# Side-chain recognition between a minibinder and lipoprotein syc1174_c

The target is the uncharacterized Synechococcus sp. lipoprotein syc1174_c: CAVGGYAGDALPLARAIASVSDRLITHPNVMNGASLYWPLPNVAYVEGYALDRFAAGDWQLQPVHCNRIGLLLDAAIEPELRIRHQQVAEAAQATLGLSVTAAVITDAPLGVTLRQADSGSTWGTIDRPDSLLRAADQLLKAGCEAIAVIARFPDDPGAIALQDYRQGQGVDPLAGAEAVISHLIVREFQVPCAHAPALQPLPLDASISPRSAAEELGHTFLPCVLAGLSRAPRYRSATESIAESIRPESVDVVIAPETAIGGPGILHWAARGIPILAVAENRSTLDLRPVDLGVPVQHLQTHLEAVGWLAAYKAGLDPAALSPGDRRLSYLNHSVQQATSG

The starting binder has 88 residues: EESLEELKKLAEEIAKKLAEELAKELGVKVEVEVFVDGNRISILIYVTVDGKRKSYSIVVEADDPEKLAEEIKMFIEELLKELKEELE

The predicted pose of the binder on its target:
Amino acid sequence: CAVGGYAGDALPLARAIASVSDRLITHPNVMNGASLYWPLPNVAYVEGYALDRFAAGDWQLQPVHCNRIGLLLDAAIEPELRIRHQQVAEAAQATLGLSVTAAVITDAPLGVTLRQADSGSTWGTIDRPDSLLRAADQLLKAGCEAIAVIARFPDDPGAIALQDYRQGQGVDPLAGAEAVISHLIVREFQVPCAHAPALQPLPLDASISPRSAAEELGHTFLPCVLAGLSRAPRYRSATESIAESIRPESVDVVIAPETAIGGPGILHWAARGIPILAVAENRSTLDLRPVDLGVPVQHLQTHLEAVGWLAAYKAGLDPAALSPGDRRLSYLNHSVQQATSG
Amino acid sequence: EESLEELKKLAEEIAKKLAEELAKELGVKVEVEVFVDGNRISILIYVTVDGKRKSYSIVVEADDPEKLAEEIKMFIEELLKELKEELE
């Protein structure tokens, strides 16, 4: 869910949904928080490009016990900040028991720049996208199975928007550019990928939103990324024969914000006839009107309703039975003989 | 009114047309990619000059086809201006 872009704001929801699901597949911008702080054995982190390929039926997901993670460091990162990220990766390996098996510094600074237009749109540049891809290729050739990217982002990318986000308002101004970086790698190499921006430590702020503060506790964003990548399923072609894989045919329910129900992934799920729960509670700062898909979408006001829906579904109930009102039989013989009451 | 998929297709058409005009005017190689992330549309333009490729992107929260078209146009016009100055 797109819940205002707050760190950890999906963790209570992800835990609730996971408790009433056999398996939960999370989108990085919607359900990422639970897998970052409290690993849930039935939750799988899947990058957005890969999730679209899965929804389209092009890819299947192969569960793993533990990925060998490669650390991809932007050459633009200052030496002190680079050491901090190295220490965090080593600490995560030692204390969480995950595997960070190789690291590469890019052969050129990536040159990430960000500007925010007056309309609220984010404009971005990557000067050396091929340096990023060459570094990823080196990690994969060394046997890494998932890639954590640490790119040097501007410390003050449209400061007002970032400050609003830290105070619990608006959306993360970095998220769009982070998605571009992971998109490039997953599209090129078909491997799990996540991005942790390298920023100077933010100053102390007594008024910081607790959810935003959760992202800052480690002095970097890297531990959350590593936790998610450690158990991220591998992306495989749908034509491969893989035992115990997760296939799109095994998805029973899709939960999405109402503002996202018209996207290409959701349209693929709708075409499969899978129930789609559209939740209004996580509206973005722009109020988009719901779009008519031409297929059944269950509109819900709150995530609690989605949890209840899932619980009923898992119990073998038709969730519509919990709604007030009576349901009447429909006769297929031209409706000329309405069932008698009584 | 328009679904995100319809807006994505519109963005692809506009961005490809304008990027091809930019490529012709500057004599550079251009590639365009558009993808949806939640309620956001990302438009990526790759520009290759002398074998070196750069990536330029705009991320738009899509709510209106006319606004989307105008934002893409403004983005590519500014990109054209910046690239002209670099090449001159």

At the site, the binder's third strand forms backbone hydrogen bonds with target T122, G124 and I126. Its first two strands cover the target helix bearing V180, H183, L184 and R187, while its first helix meets the target around G262. Every structure and effect on binding described here comes from computation rather than measurement.

## 1. Variant E33N/E61L

What is modeled here is E33N/E61L, and it appears to impair binding severely. Binder E33, on the first strand, makes a salt bridge with target R187 and a hydrogen bond to H183, whereas loop residue E61 only grazes the target. A shorter, neutral asparagine cannot keep that bridge, a plausible cause, but the variant has no reliable pose and neither replacement is tested alone. The starting design stays.

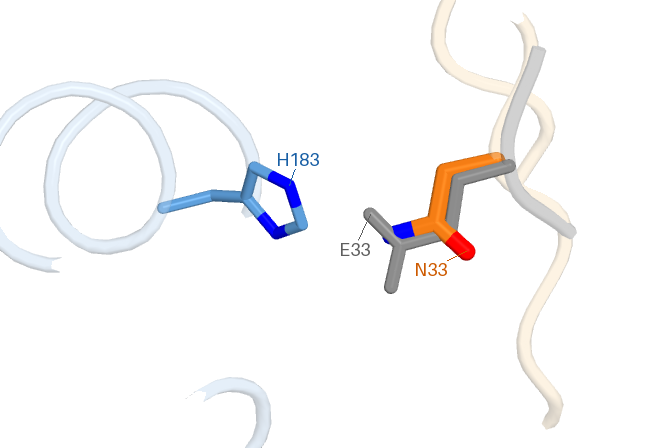
E33N near target H183, with the old binder laid onto the new pose, the old side chain gray, the new one orange and the target residue blue. The close-ups each come from a single predicted structure, whose polar contacts are dashed; the text counts only contacts that most of the models share.

## 2. Variant F35Y/E61V

With F35Y/E61V, the predicted hold on the target is far looser. Binder F35, on the first strand, rests against target V180 and H183, where an added hydroxyl may be hard to accommodate. The new pose is too uncertain to confirm this or to exclude a role for the loop replacement. Both are discarded.

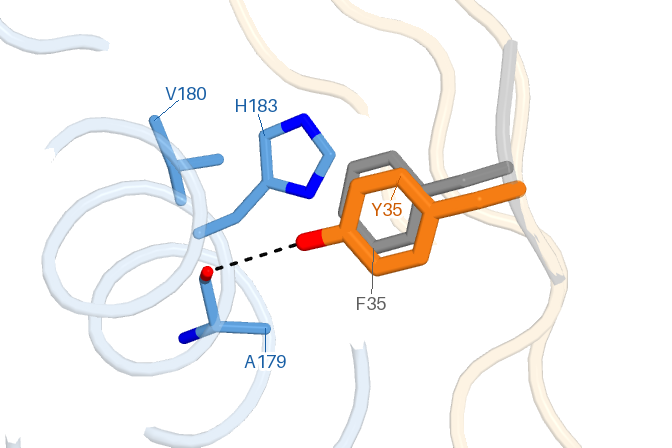
F35Y beside target A179, V180 and H183.

## 3. Variant D37R/S57F

D37R/S57F strengthens predicted binding. On the binder's first strand, D37 scarcely reaches the target, but the longer R37 meets target G48, forms a salt bridge with D52 and hydrogen-bonds to H183. On the third strand, F57 keeps serine's backbone bond to target G124 and settles among L114, T125, I126, A177 and V180. Charge pairing and nonpolar burial may both contribute, despite a lost bridge from binder E82 to target R115. Both replacements are carried forward.

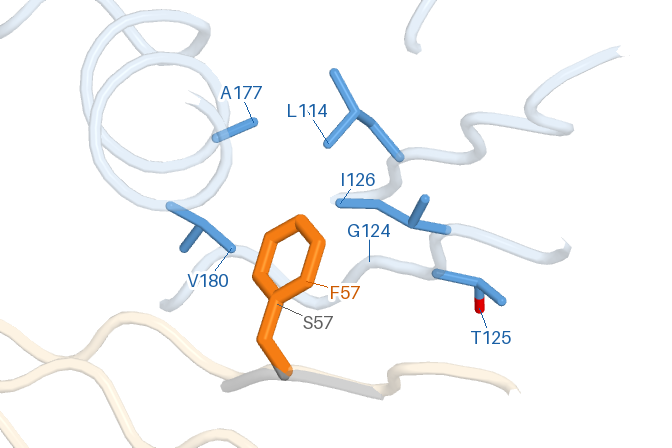
S57F among target L114, G124, T125, I126, A177 and V180.

## 4. Variant D63E

If D63E is made, the binder is expected to bind about as well as the best design so far. The longer loop acid trades a glancing contact with target L288 for contact with L286, while binder R37 loses its hydrogen bond to target H183. D63 is retained.

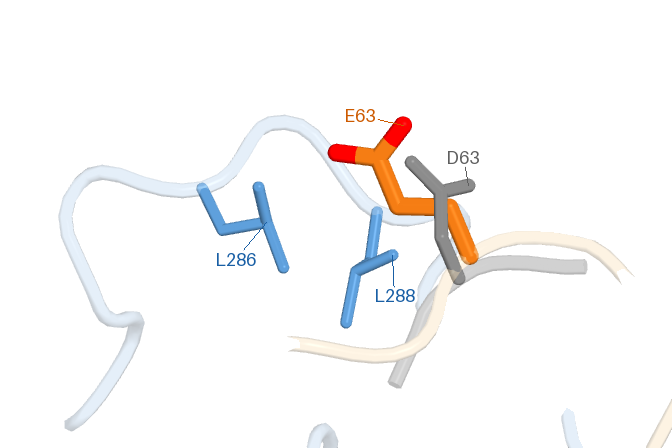
D63E near target L286 and L288.

## 5. Variant N39D/S42F

When modeled, N39D/S42F appears to enhance binding slightly. In the binder's loop, D39 preserves asparagine's hydrogen bond to target S284, adds one to T259 and touches L286. On the second strand, S42 has no steady partner, whereas F42 covers target G176, A179 and V180. The small glycine and alanine probably leave room for a ring against the helix. The gain cannot be assigned to either replacement, and both are kept.

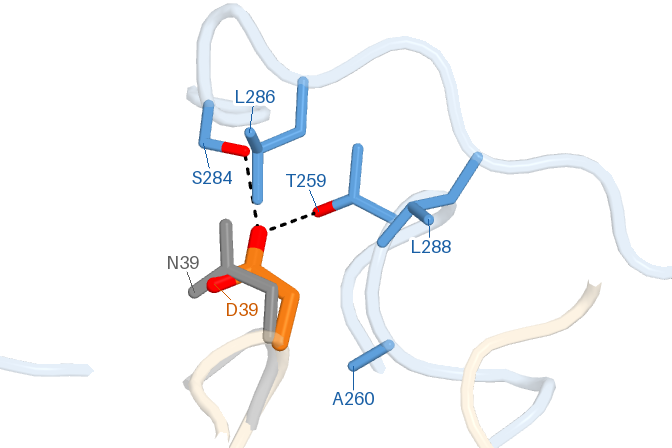
N39D with target T259, A260, S284, L286 and L288.

## 6. Variant V59L

After V59L, the computed hold is neither tighter nor looser. This third-strand position keeps its backbone hydrogen bond to target T122 but loses valine's packing there. Elsewhere, binder E2 and E6 engage target R289 as other contacts lapse. The backbone bond, available to either residue, may be what matters here. V59 stays.

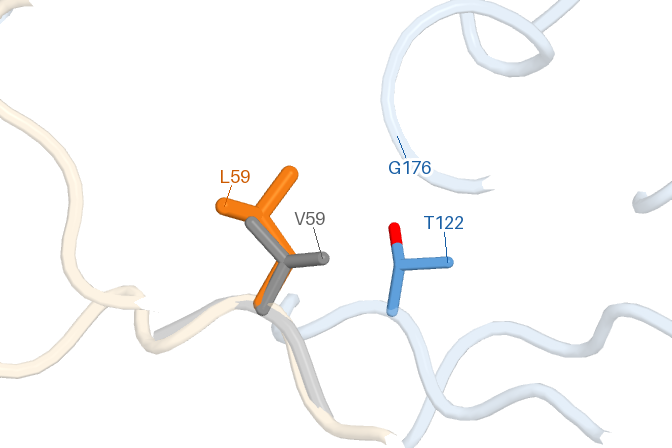
V59L beside target T122 and G176.

## 7. Variant R37D/S55L/A62V

R37D/S55L/A62V leaves predicted binding essentially unchanged. Binder D37 gives up arginine's contacts with target G48, D52 and H183 for a hydrogen bond to H27. On the third strand, L55 loses serine's side-chain hydrogen bond to the backbone of target I126 but lies against I126, P129 and L184. Loop residue 62 remains peripheral. Gains and losses may cancel, and nothing is adopted.

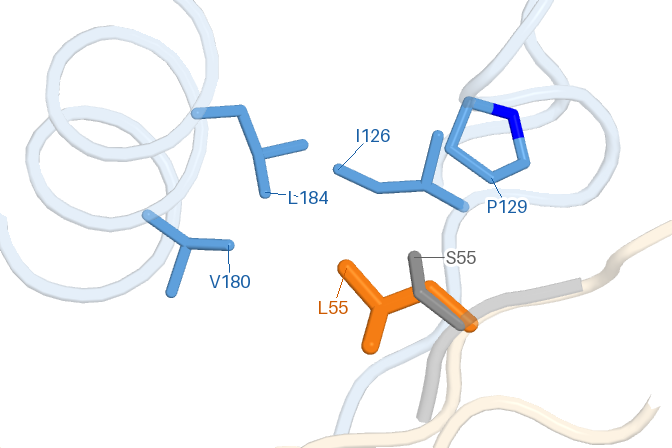
S55L with target I126, P129, V180 and L184.

## 8. Variant A62F

With A62F, the binder is predicted to bind about equally well. The loop alanine only brushes target L286 and L288, while phenylalanine reaches target S119. That small polar partner probably offers a ring little burial. A62 is retained.

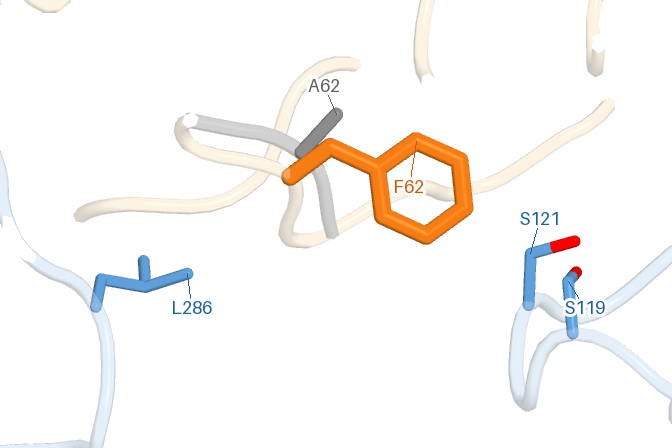
A62F near target S119, S121 and L286.

## 9. Variant R37D/T48Y/S55L

The modeled variant is R37D/T48Y/S55L, and it appears to leave binding about the same. Binder D37 again trades the bridge with target D52 for a hydrogen bond to H27, and binder L55 again meets target I126, P129 and L184. Neither threonine nor tyrosine at second-strand position 48 finds a steady target partner. The best design so far stands.

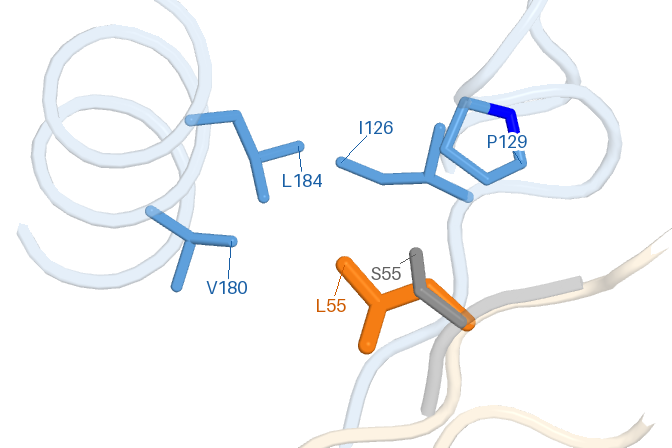
S55L beside target I126, P129, V180 and L184.

## 10. Variant S55L

With S55L alone, the predicted hold is slightly tighter. Leucine keeps the backbone pairing with target I126 and adds nonpolar contact with I126, P129 and L184, apparently outweighing serine's lost side-chain bond. Binder R37 also reaches target Y49. This suggests that R37D offsets a small benefit in variants 7 and 9, although each contains a third replacement. S55L is carried forward.

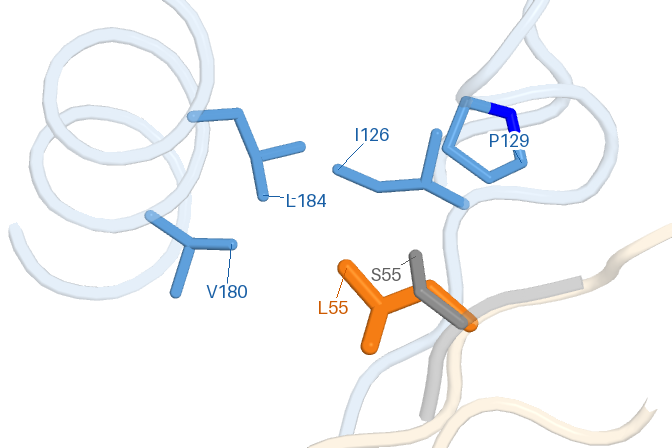
S55L among target I126, P129, V180 and L184.

## 11. Variant G38D/D39G/E61V

G38D/D39G/E61V leaves computed binding much as it is. In the binder's loops, G39 forfeits the hydrogen bonds to target T259 and S284, while the previously marginal position 38 gains one to target N29. Binder V61 meets target G120 and bonds through its backbone to S121. Tolerance of E61V here points toward F35Y as the liability in variant 2, though the backgrounds differ. None of these replacements is kept.

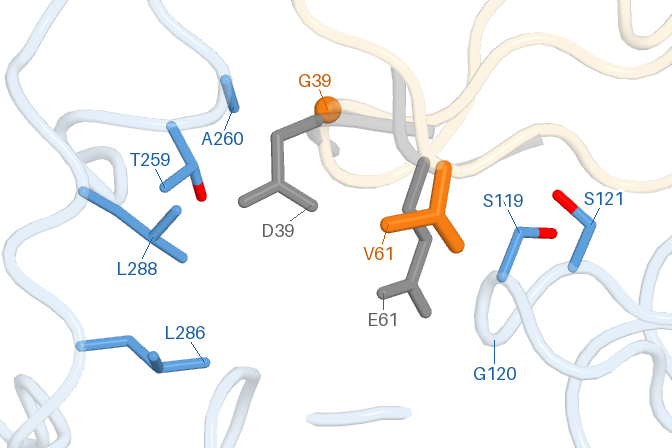
D39G and E61V with target S119, G120, S121, T259, A260, L286 and L288.

## 12. Variant V36I

If V36I is made, the binder is expected to bind about equally well. Both side chains at this first-strand position lean on target P264, and the extra methylene finds no new partner. Valine seems sufficient and stays.

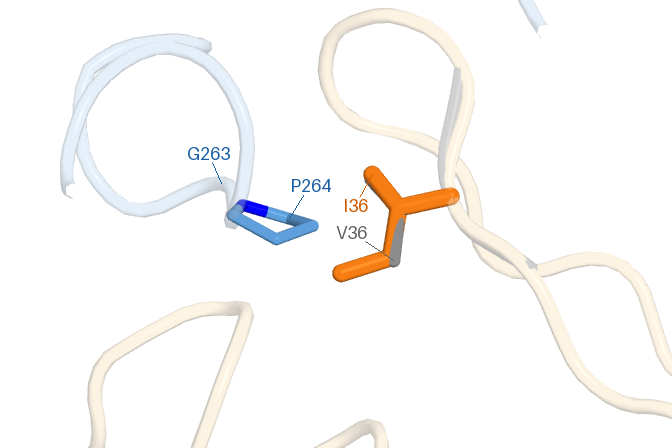
V36I beside target G263 and P264.

## 13. Variant D39S/E61T

In the model, D39S/E61T appears to have little effect on binding. Binder S39 touches target T259 and L288 but lacks aspartate's hydrogen bonds. Binder T61 sits more firmly against target L286 than glutamate does and gains a backbone bond to S121, perhaps compensating. Neither replacement is adopted.

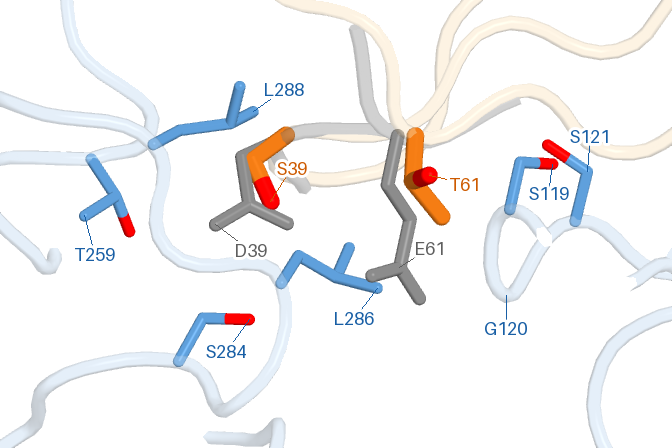
D39S and E61T with target S119, G120, S121, T259, S284, L286 and L288.

## 14. Variant K52E

After K52E, the predicted hold is neither tighter nor looser. Binder K52, on the third strand, lies against the like-charged target R128, so reversing the charge might relieve repulsion. Yet glutamate hardly reaches R128 and forms no salt bridge, while binder K54 loses its bridge to target D127. K52 stays.

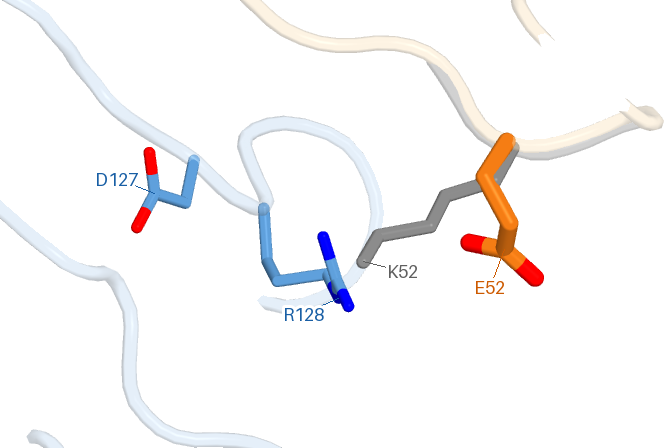
K52E near target D127 and R128.

## What the target asks of a binder

The best design overall is variant 10, which carries D37R/N39D/S42F/S55L/S57F: EESLEELKKLAEEIAKKLAEELAKELGVKVEVEVFVRGDRIFILIYVTVDGKRKLYFIVVEADDPEKLAEEIKMFIEELLKELKEELE

Its interface is modeled with confidence, and its predicted binding is far better than that of the starting design.

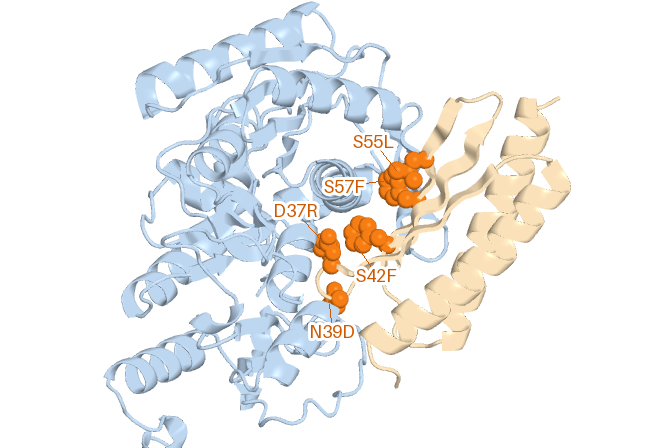
The whole final complex, with the target pale blue, the binder pale orange and side chains that differ from the start as orange spheres.

The predictions favor a binder strand that pairs through positions 55, 57 and 59 with the backbone of target I126, G124 and T122. Around this pairing they favor hydrophobic side chains over serine: binder L55 toward target P129 and L184, F57 between the target's strand and helix, and F42 over target G176 and A179. Only the leucine's benefit is shown in isolation.

Around that core, the favored design places long, complementary charges, with binder E33 facing target R187 and binder R37 facing target D52. Aspartate at binder position 39 supplies hydrogen bonds, though other loop arrangements fare similarly.

The predictions argue for preserving binder E33 and F35, since variants replacing either, each alongside E61, fare far worse. They give no reward for the extra bulk tried at binder positions 36, 59, 62 and 63, or for a charge reversal at 52 that forms no salt bridge.